# Recognition of a ribonuclease H surface by a minibinder

The target is a fungal ribonuclease H from Leotiomyceta, possibly a single domain of the protein. Enzymes of this family cleave the RNA strand of RNA–DNA hybrids.

Target sequence: MVYQIHIYVDGGCRGNGKPGAVGAAAALFKKRFGRWSRASKRLLPRFPAPTNQRAEITAIKLGIEKAMDRIHELHGHPKVRVVIYSDSDYAIKCMTTWIYKWLRNDWTNARGVEVANRDLIEEASDLDDTLRTMAKVKYKWVPRNETKRADDLVNEALDEQ

The site is mostly helical and mixes acidic with nonpolar side chains. An 81-residue minibinder lies against it, using its first helix and several loop residues.

Starting binder sequence: MLTRVEKIIALLLKKYRRYRLRRYERGDYTYTVAVDERGRPLAIVGEPRGPPRPLRDGRRFLIFNPFDAAALAEAYAEVRR

A model of the two together, with the target as the first chain:
Amino acid sequence: MVYQIHIYVDGGCRGNGKPGAVGAAAALFKKRFGRWSRASKRLLPRFPAPTNQRAEITAIKLGIEKAMDRIHELHGHPKVRVVIYSDSDYAIKCMTTWIYKWLRNDWTNARGVEVANRDLIEEASDLDDTLRTMAKVKYKWVPRNETKRADDLVNEALDEQ
Amino acid sequence: MLTRVEKIIALLLKKYRRYRLRRYERGDYTYTVAVDERGRPLAIVGEPRGPPRPLRDGRRFLIFNPFDAAALAEAYAEVRR
């Protein structure tokens, strides 16, 4: 008897790192009675300018936060399993595979310099560590057509900028 | 600007209005304990002393949160010793 939380995330960017780029991220999970709980946010426009990769990591962070919010709502502190679904191979590898190497080598890539997006990835890892005290956590890659609702929210947030 | 530990605690205690932070050095860890106005523990985060390094299971921090009150109370008693 394990309570299941399935969170779909997506991130997107227009202008991908150039001046004037806009980025957004979204996270959703299905509630009782066919309702959806959703959240979206804009990426800050500078320092650095938004990229697709940064939007996807932001989406993972937002998804973890949604999962924690849902767990806080549960009565009786049940055993929980969280699955975070993303169409970003990059973001999933950051969270599941590359993070362990980076923690051991002080965030250094193959070229001997600091890993790109360390700031966001480290924050996401701290959130993941926190969530894992509350639930079992899995990240699962899915094709883009399975994140359509999240993609729509991302586009709405991008259009508003 | 909040430290990483302070950010974790703020997230764990998102629904709490007031808490104070206390720090303890025990063994290989620095513990940050959030307490309520009566001094009862709400959360504990332990961080390795010295250079950053992962725990045996790949995590950086020991985290005791409000959802396991018994584990939190036991950790607090040990940290205060």
């Amino acid at each position: 008897m394990v309570y299941q939380i399935h969170i779909y995330v997506d991130g997107g960017c227009r202008g991908n790192g150039k001046p004037g780029a806009v980025g957004a991220a979204a996270a959703l999970f299905k509630k009782r009675f066919g309702r959806w709980s959703r959240a979206s946010k804009r990426l800050l426009p500078r320092f650095p300018a938004p990229t697709n990769q940064r939007a996807e990591i932001t989406a993972i962070k937002l998804g973890i936060e949604k999962a924690m919010d849902r767990i806080h709502e549960l009565h009786g502190h049940p055993k929980v399993r969280v699955v975070i679904y993303s169409d970003s191979d990059y973001a999933i590898k950051c969270m599941t595979t590359w993070i362990y190497k980076w923690l051991r080598n002080d965030w250094t890539n193959a070229r001997g310099v600091e890993v790109a997006n360390r700031d966001l990835i480290e924050e996401a890892s701290d959130l993941d560590d926190t969530l894992r005290t509350m639930a079992k956590v899995k990240y699962k890659w899915v094709p883009r057509n399975e994140t359509k609702r999240a993609d729509d929210l991302v586009n709405e947030a991008l259009d508003e900028q | 600007m909040l430290t990483r530990v302070e950010k974790i605690i703020a997230l764990l205690l998102k629904k709490y209005r007031r808490y104070r932070l206390r720090r303890y050095e025990r063994g290989d860890y620095t513990y940050t304990v959030a307490v309520d106005e009566r001094g009862r523990p709400l959360a504990i985060v332990g961080e390795p002393r010295g250079p950053p390094r992962p725990l045996r299971d790949g995590r950086r921090f020991l985290i005791f949160n409000p959802f396991d009150a018994a584990a939190l109370a036991e950790a607090y008693a040990e940290v205060r010793r």

On the target, D69, E122, D126 and D129 supply negative charge, while M68, I71, L127 and M134 offer hydrophobic surface. H72, H77, T130 and T133 allow both packing and hydrogen bonding.

All structures and outcomes here come from computed predictions, not from measurements of binding. Each mutant changes the binder and is compared with the working design, the best one so far.

## 1. G58→N

Binder G58, in a loop, only grazes target Y100 and L103. With asparagine, predicted affinity is essentially unchanged, and glycine stays. The new side chain rests against target Y100, but this contact apparently adds little.

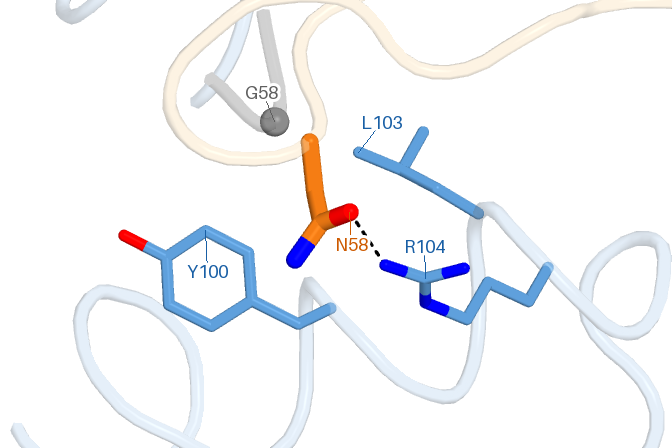
G58→N beside target Y100, L103 and R104, with the old residue in gray, the new in orange and target residues in blue. Here and below, any dashes link polar atoms that lie close in one sampled model; the discussion ignores those that don't recur across predictions.

## 2. F67→Y

Binder loop residue F67 packs against target I71, H77 and M134, with a backbone hydrogen bond to H77. Predicted affinity rises with tyrosine, and this mutant becomes the working design.

The ring still meets target H77 and M134, but trades the I71 contact and backbone bond for packing and hydrogen bonding with H72. Binder N65 also gains a hydrogen bond to the backbone of target T133. Tyrosine probably suits this partly polar patch by combining an aromatic face with a hydroxyl.

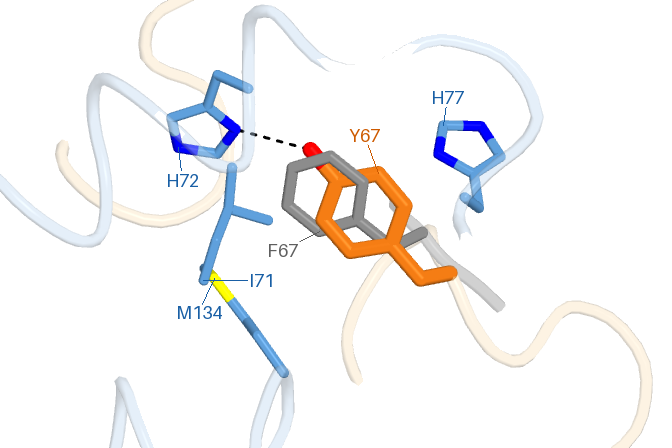
F67→Y among target I71, H72, H77 and M134.

## 3. L11→N

In the binder's first helix, L11 touches target M68 and L127 and forms a backbone hydrogen bond with H72. The asparagine mutant is about as likely to bind, by the model, so leucine remains. Asparagine keeps the M68 and H72 contacts but loses L127, suggesting that this piece of hydrophobic packing is dispensable.

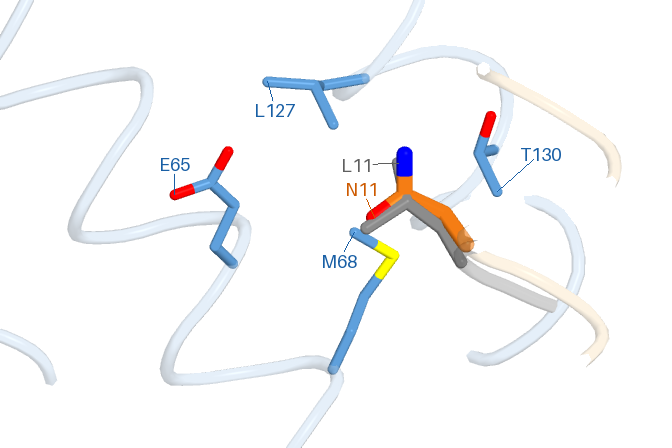
L11→N near target E65, M68, L127 and T130.

## 4. L12→M

Binder L12, in the same helix, lies against target T130. Methionine leaves predicted affinity about level and is not adopted.

It touches T130 as leucine did. Elsewhere, binder Y67 exchanges its contacts with target H72 for packing on I71, and binder N65 loses its bond to the target T133 backbone. These hydrogen bonds may therefore be replaceable by other contacts.

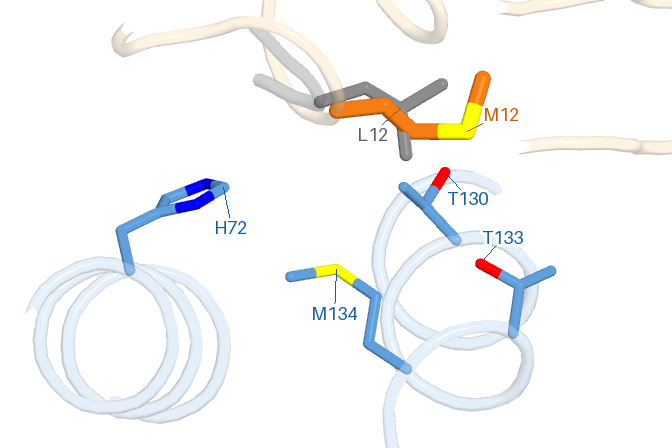
L12→M with target H72, T130, T133 and M134.

## 5. R56→K and N65→E

Both changes fall in binder loops. R56 has no lasting target contact, whereas N65 hydrogen-bonds to target T133, including its backbone. The combination is expected to reduce affinity greatly and is discarded.

The model cannot place this mutant reliably, so its contacts are unknown. Glutamate lacks asparagine's side-chain hydrogen-bond donor and brings negative charge toward an acidic surface. That is a plausible cause, although the two changes cannot be separated.

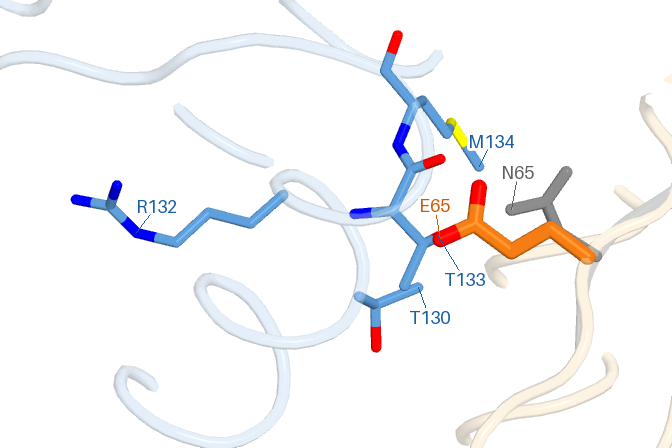
N65→E, with the mutant superimposed on the earlier design's pose, near target T130, R132, T133 and M134.

## 6. K15→P and R53→P

Binder loop residue K15 touches target H72, while R53, also in a loop, has no consistent partner on the target. With both prolines, predicted affinity is higher, and the pair is carried forward.

Binder P15 still touches H72, and P53 forms no lasting contact, so the contacts do not explain the gain. Proline may stiffen the loops, but neither change can be credited alone.

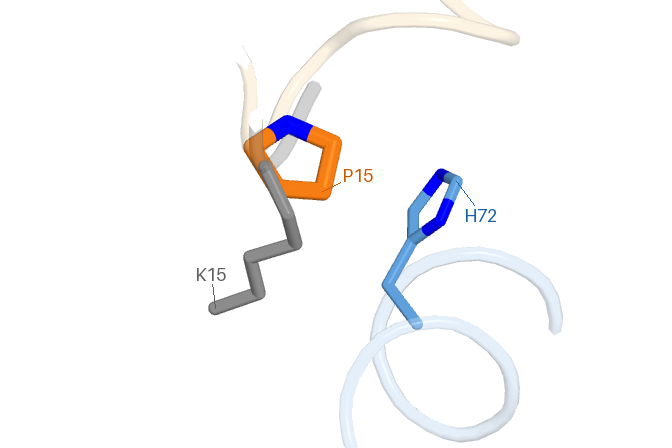
K15→P next to target H72.

## 7. Y16→F

Binder Y16 occupies a loop and makes no sustained contact with the target. Removing its hydroxyl is predicted to stabilize the complex, and F16 joins the working design.

Phenylalanine has no lasting contact either, but binder P66 now meets target M134. The benefit is presumably indirect, perhaps arising from how the binder's own fold settles.

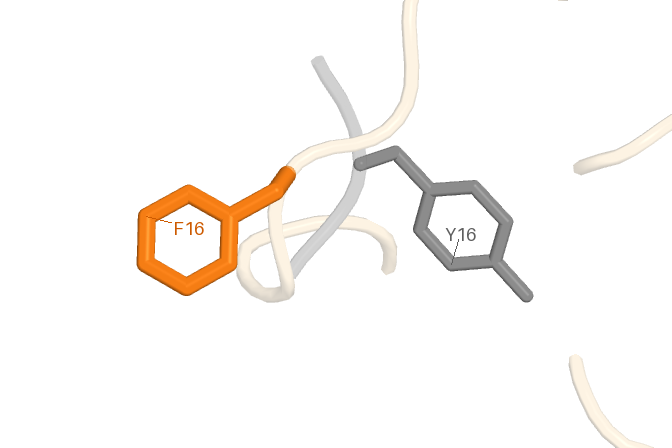
Y16→F, with no target residue near enough to be drawn.

## 8. L11→Y and A75→H

Binder L11 packs against target M68 and L127 and has a backbone bond to H72. A75, in the binder's second helix, does not steadily engage the target. Predicted affinity holds roughly constant, and neither change is kept.

Tyrosine preserves leucine's contacts and adds packing and a hydrogen bond with target E65, while binder H75 finds no partner. Binder N65 replaces P66 against target M134. Together with the asparagine mutant, this suggests that position 11 is tolerant.

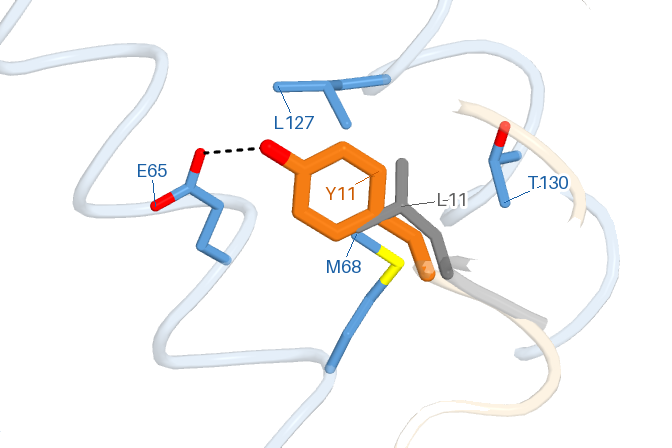
L11→Y near target E65, M68, L127 and T130.

## 9. R4→L

From the binder's first helix, R4 lies along target E122 and forms salt bridges with E122 and D126. Predicted affinity falls sharply with leucine, so arginine is retained.

Leucine touches D126 but cannot pair with its charge. Among other shifts, binder K7 gains a salt bridge to target E123, and binder L11 leaves target L127. The new bridge apparently cannot replace those of arginine.

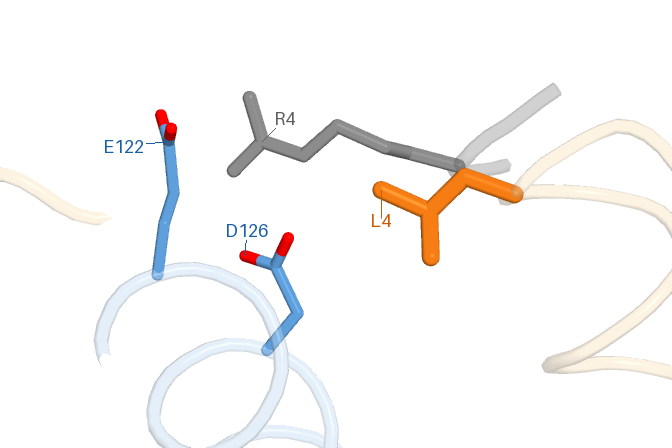
R4→L opposite target E122 and D126.

## 10. R4→Y

Tyrosine now replaces binder R4, the salt-bridge partner of target E122 and D126. This mutant is much less likely to bind, by the model, and the working design stands.

The ring packs against target E123 instead, while binder R60 contacts target E122 and forms a salt bridge with D126. Bulk and a hydroxyl seem to be poor substitutes for charge at position 4.

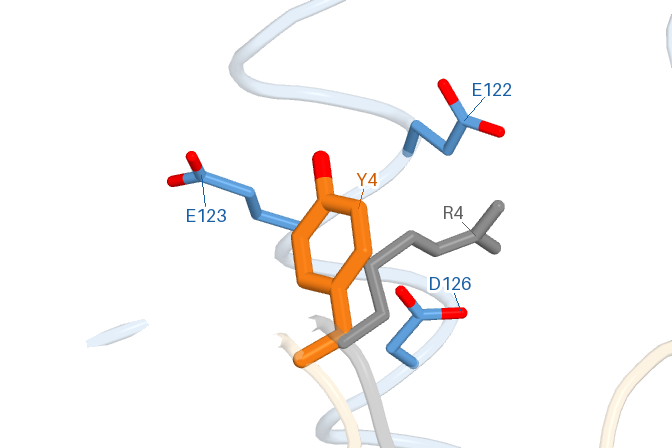
R4→Y with target E122, E123 and D126.

## 11. R4→K and Y67→N

Binder R4 pairs with target E122 and D126. Binder Y67 hydrogen-bonds to target H72 and packs against H72, H77 and M134. Changing both is predicted to destabilize the complex severely, and the mutant is set aside.

No dependable bound arrangement emerges. Lysine keeps the charge but lacks arginine's broad guanidinium group, and asparagine gives up the aromatic ring. Either loss, or both, could be responsible.

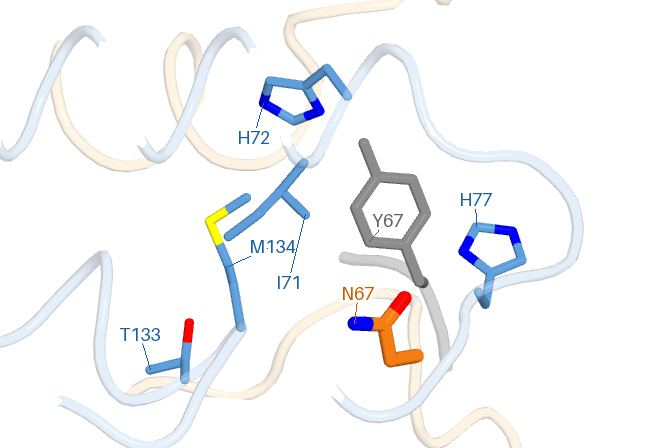
Y67→N with target I71, H72, H77, T133 and M134.

## 12. Y67→R

This change affects only binder Y67, which rests among target H72, H77 and M134. Predicted affinity is lower with arginine, and tyrosine stays.

Of those partners, arginine keeps just H77. Binder P66 also loses target M134, although binder L55 gains contact with target L103. A flexible, charged chain probably covers the histidine and methionine patch less well than an aromatic ring.

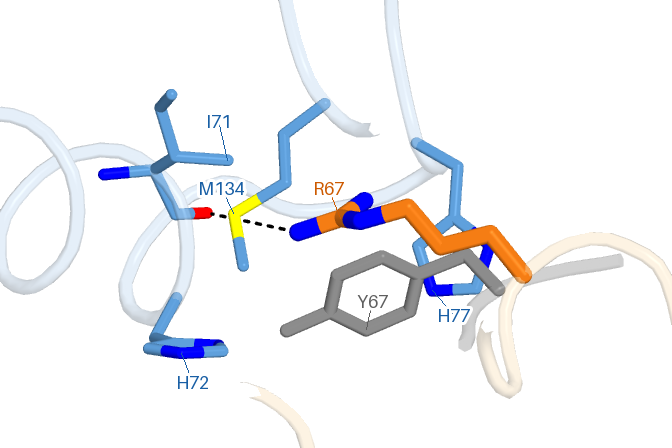
Y67→R among target I71, H72, H77 and M134.

## 13. N65→P

In the working design, loop residue N65 hydrogen-bonds to the backbone of target T133. Proline is expected to reduce affinity by a large margin and is rejected.

It touches T133 but cannot donate a hydrogen bond. Nearby, binder P66 separates from target M134 and binder Y67 from target H72, which suggests that proline here disturbs the whole loop segment.

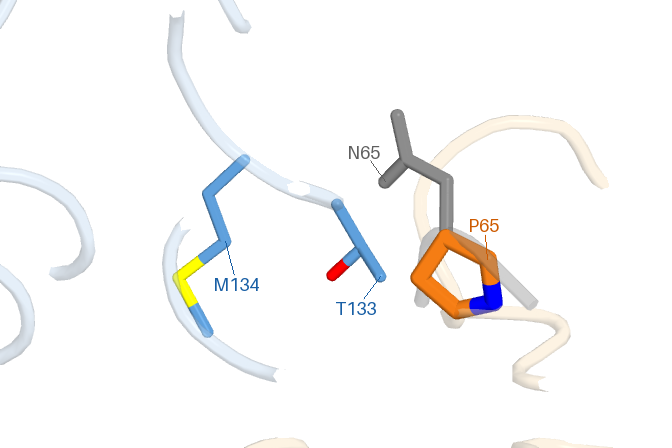
N65→P beside target T133 and M134.

## 14. R4→H

Histidine takes the place of binder R4, which bridges target E122 and D126. Predicted affinity is far lower, so the working design keeps arginine.

Histidine packs against E122 and hydrogen-bonds to D126, but forms no salt bridge. Because it is shorter and mostly neutral, the result suggests that touching these acids is insufficient without charge pairing.

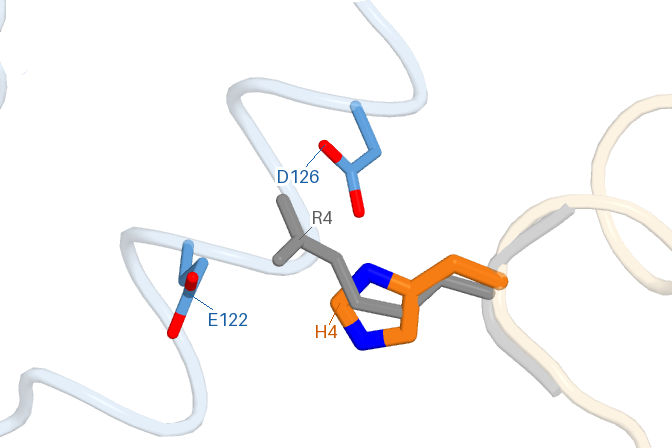
R4→H opposite target E122 and D126.

## 15. K14→M

Binder loop residue K14 lies against target D69 and forms a salt bridge with it. With methionine, predicted affinity falls steeply, and lysine is retained.

Methionine contacts target H72 instead, and binder P66 loses target M134. The two side chains are similar in length, so the missing charge is the likeliest cause.

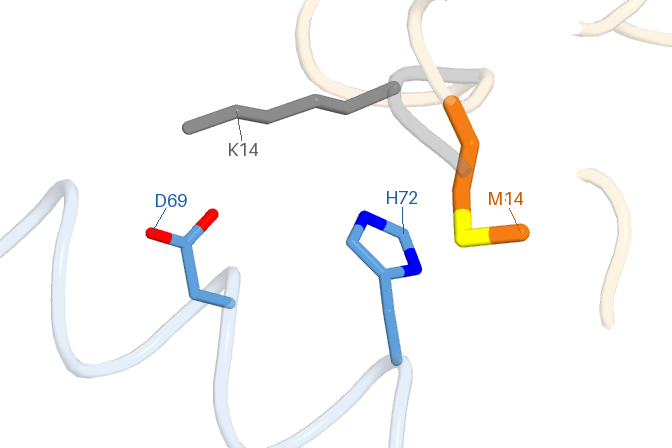
K14→M near target D69 and H72.

## What this target wants from a binder

The best design overall is mutant 7, carrying F67→Y, K15→P, R53→P and Y16→F. Its predicted affinity is far higher than that of the starting binder, and its interface is modelled with confidence.

Final binder sequence: MLTRVEKIIALLLKPFRRYRLRRYERGDYTYTVAVDERGRPLAIVGEPRGPPPPLRDGRRFLIFNPYDAAALAEAYAEVRR

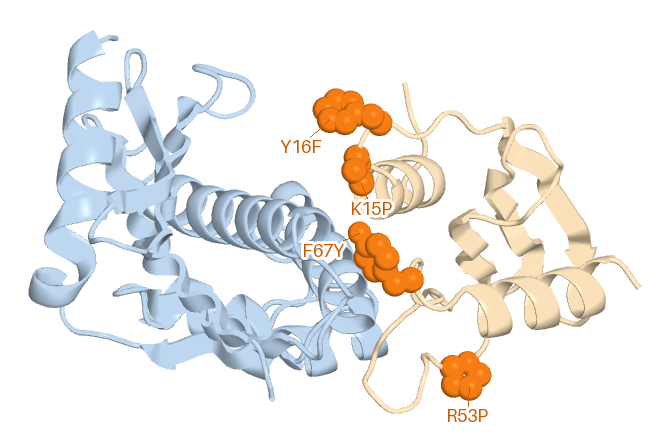
The final complex, with the target in pale blue, the binder in pale orange and side chains that differ from the start as orange spheres.

The predictions favor positive side chains facing the target's acids: arginine at binder position 4 for E122 and D126, and lysine at 14 for D69. Binder R59 also pairs with target D129, close to the like charge of target R132, but its contribution is untested.

In the binder's loops, the predictions favor asparagine at 65 to bond with the target T133 backbone, and tyrosine at 67 to cover target H72, H77 and M134. Prolines at 15 and 53, taken together, and phenylalanine at 16 are expected to enhance affinity, probably indirectly. Binder positions 11, 12 and 58 tolerate the substitutions tried without predicted gain.

The changes to avoid, by the model, are neutral residues at 4 or 14, proline and probably glutamate at 65, and loss of the aromatic ring at 67.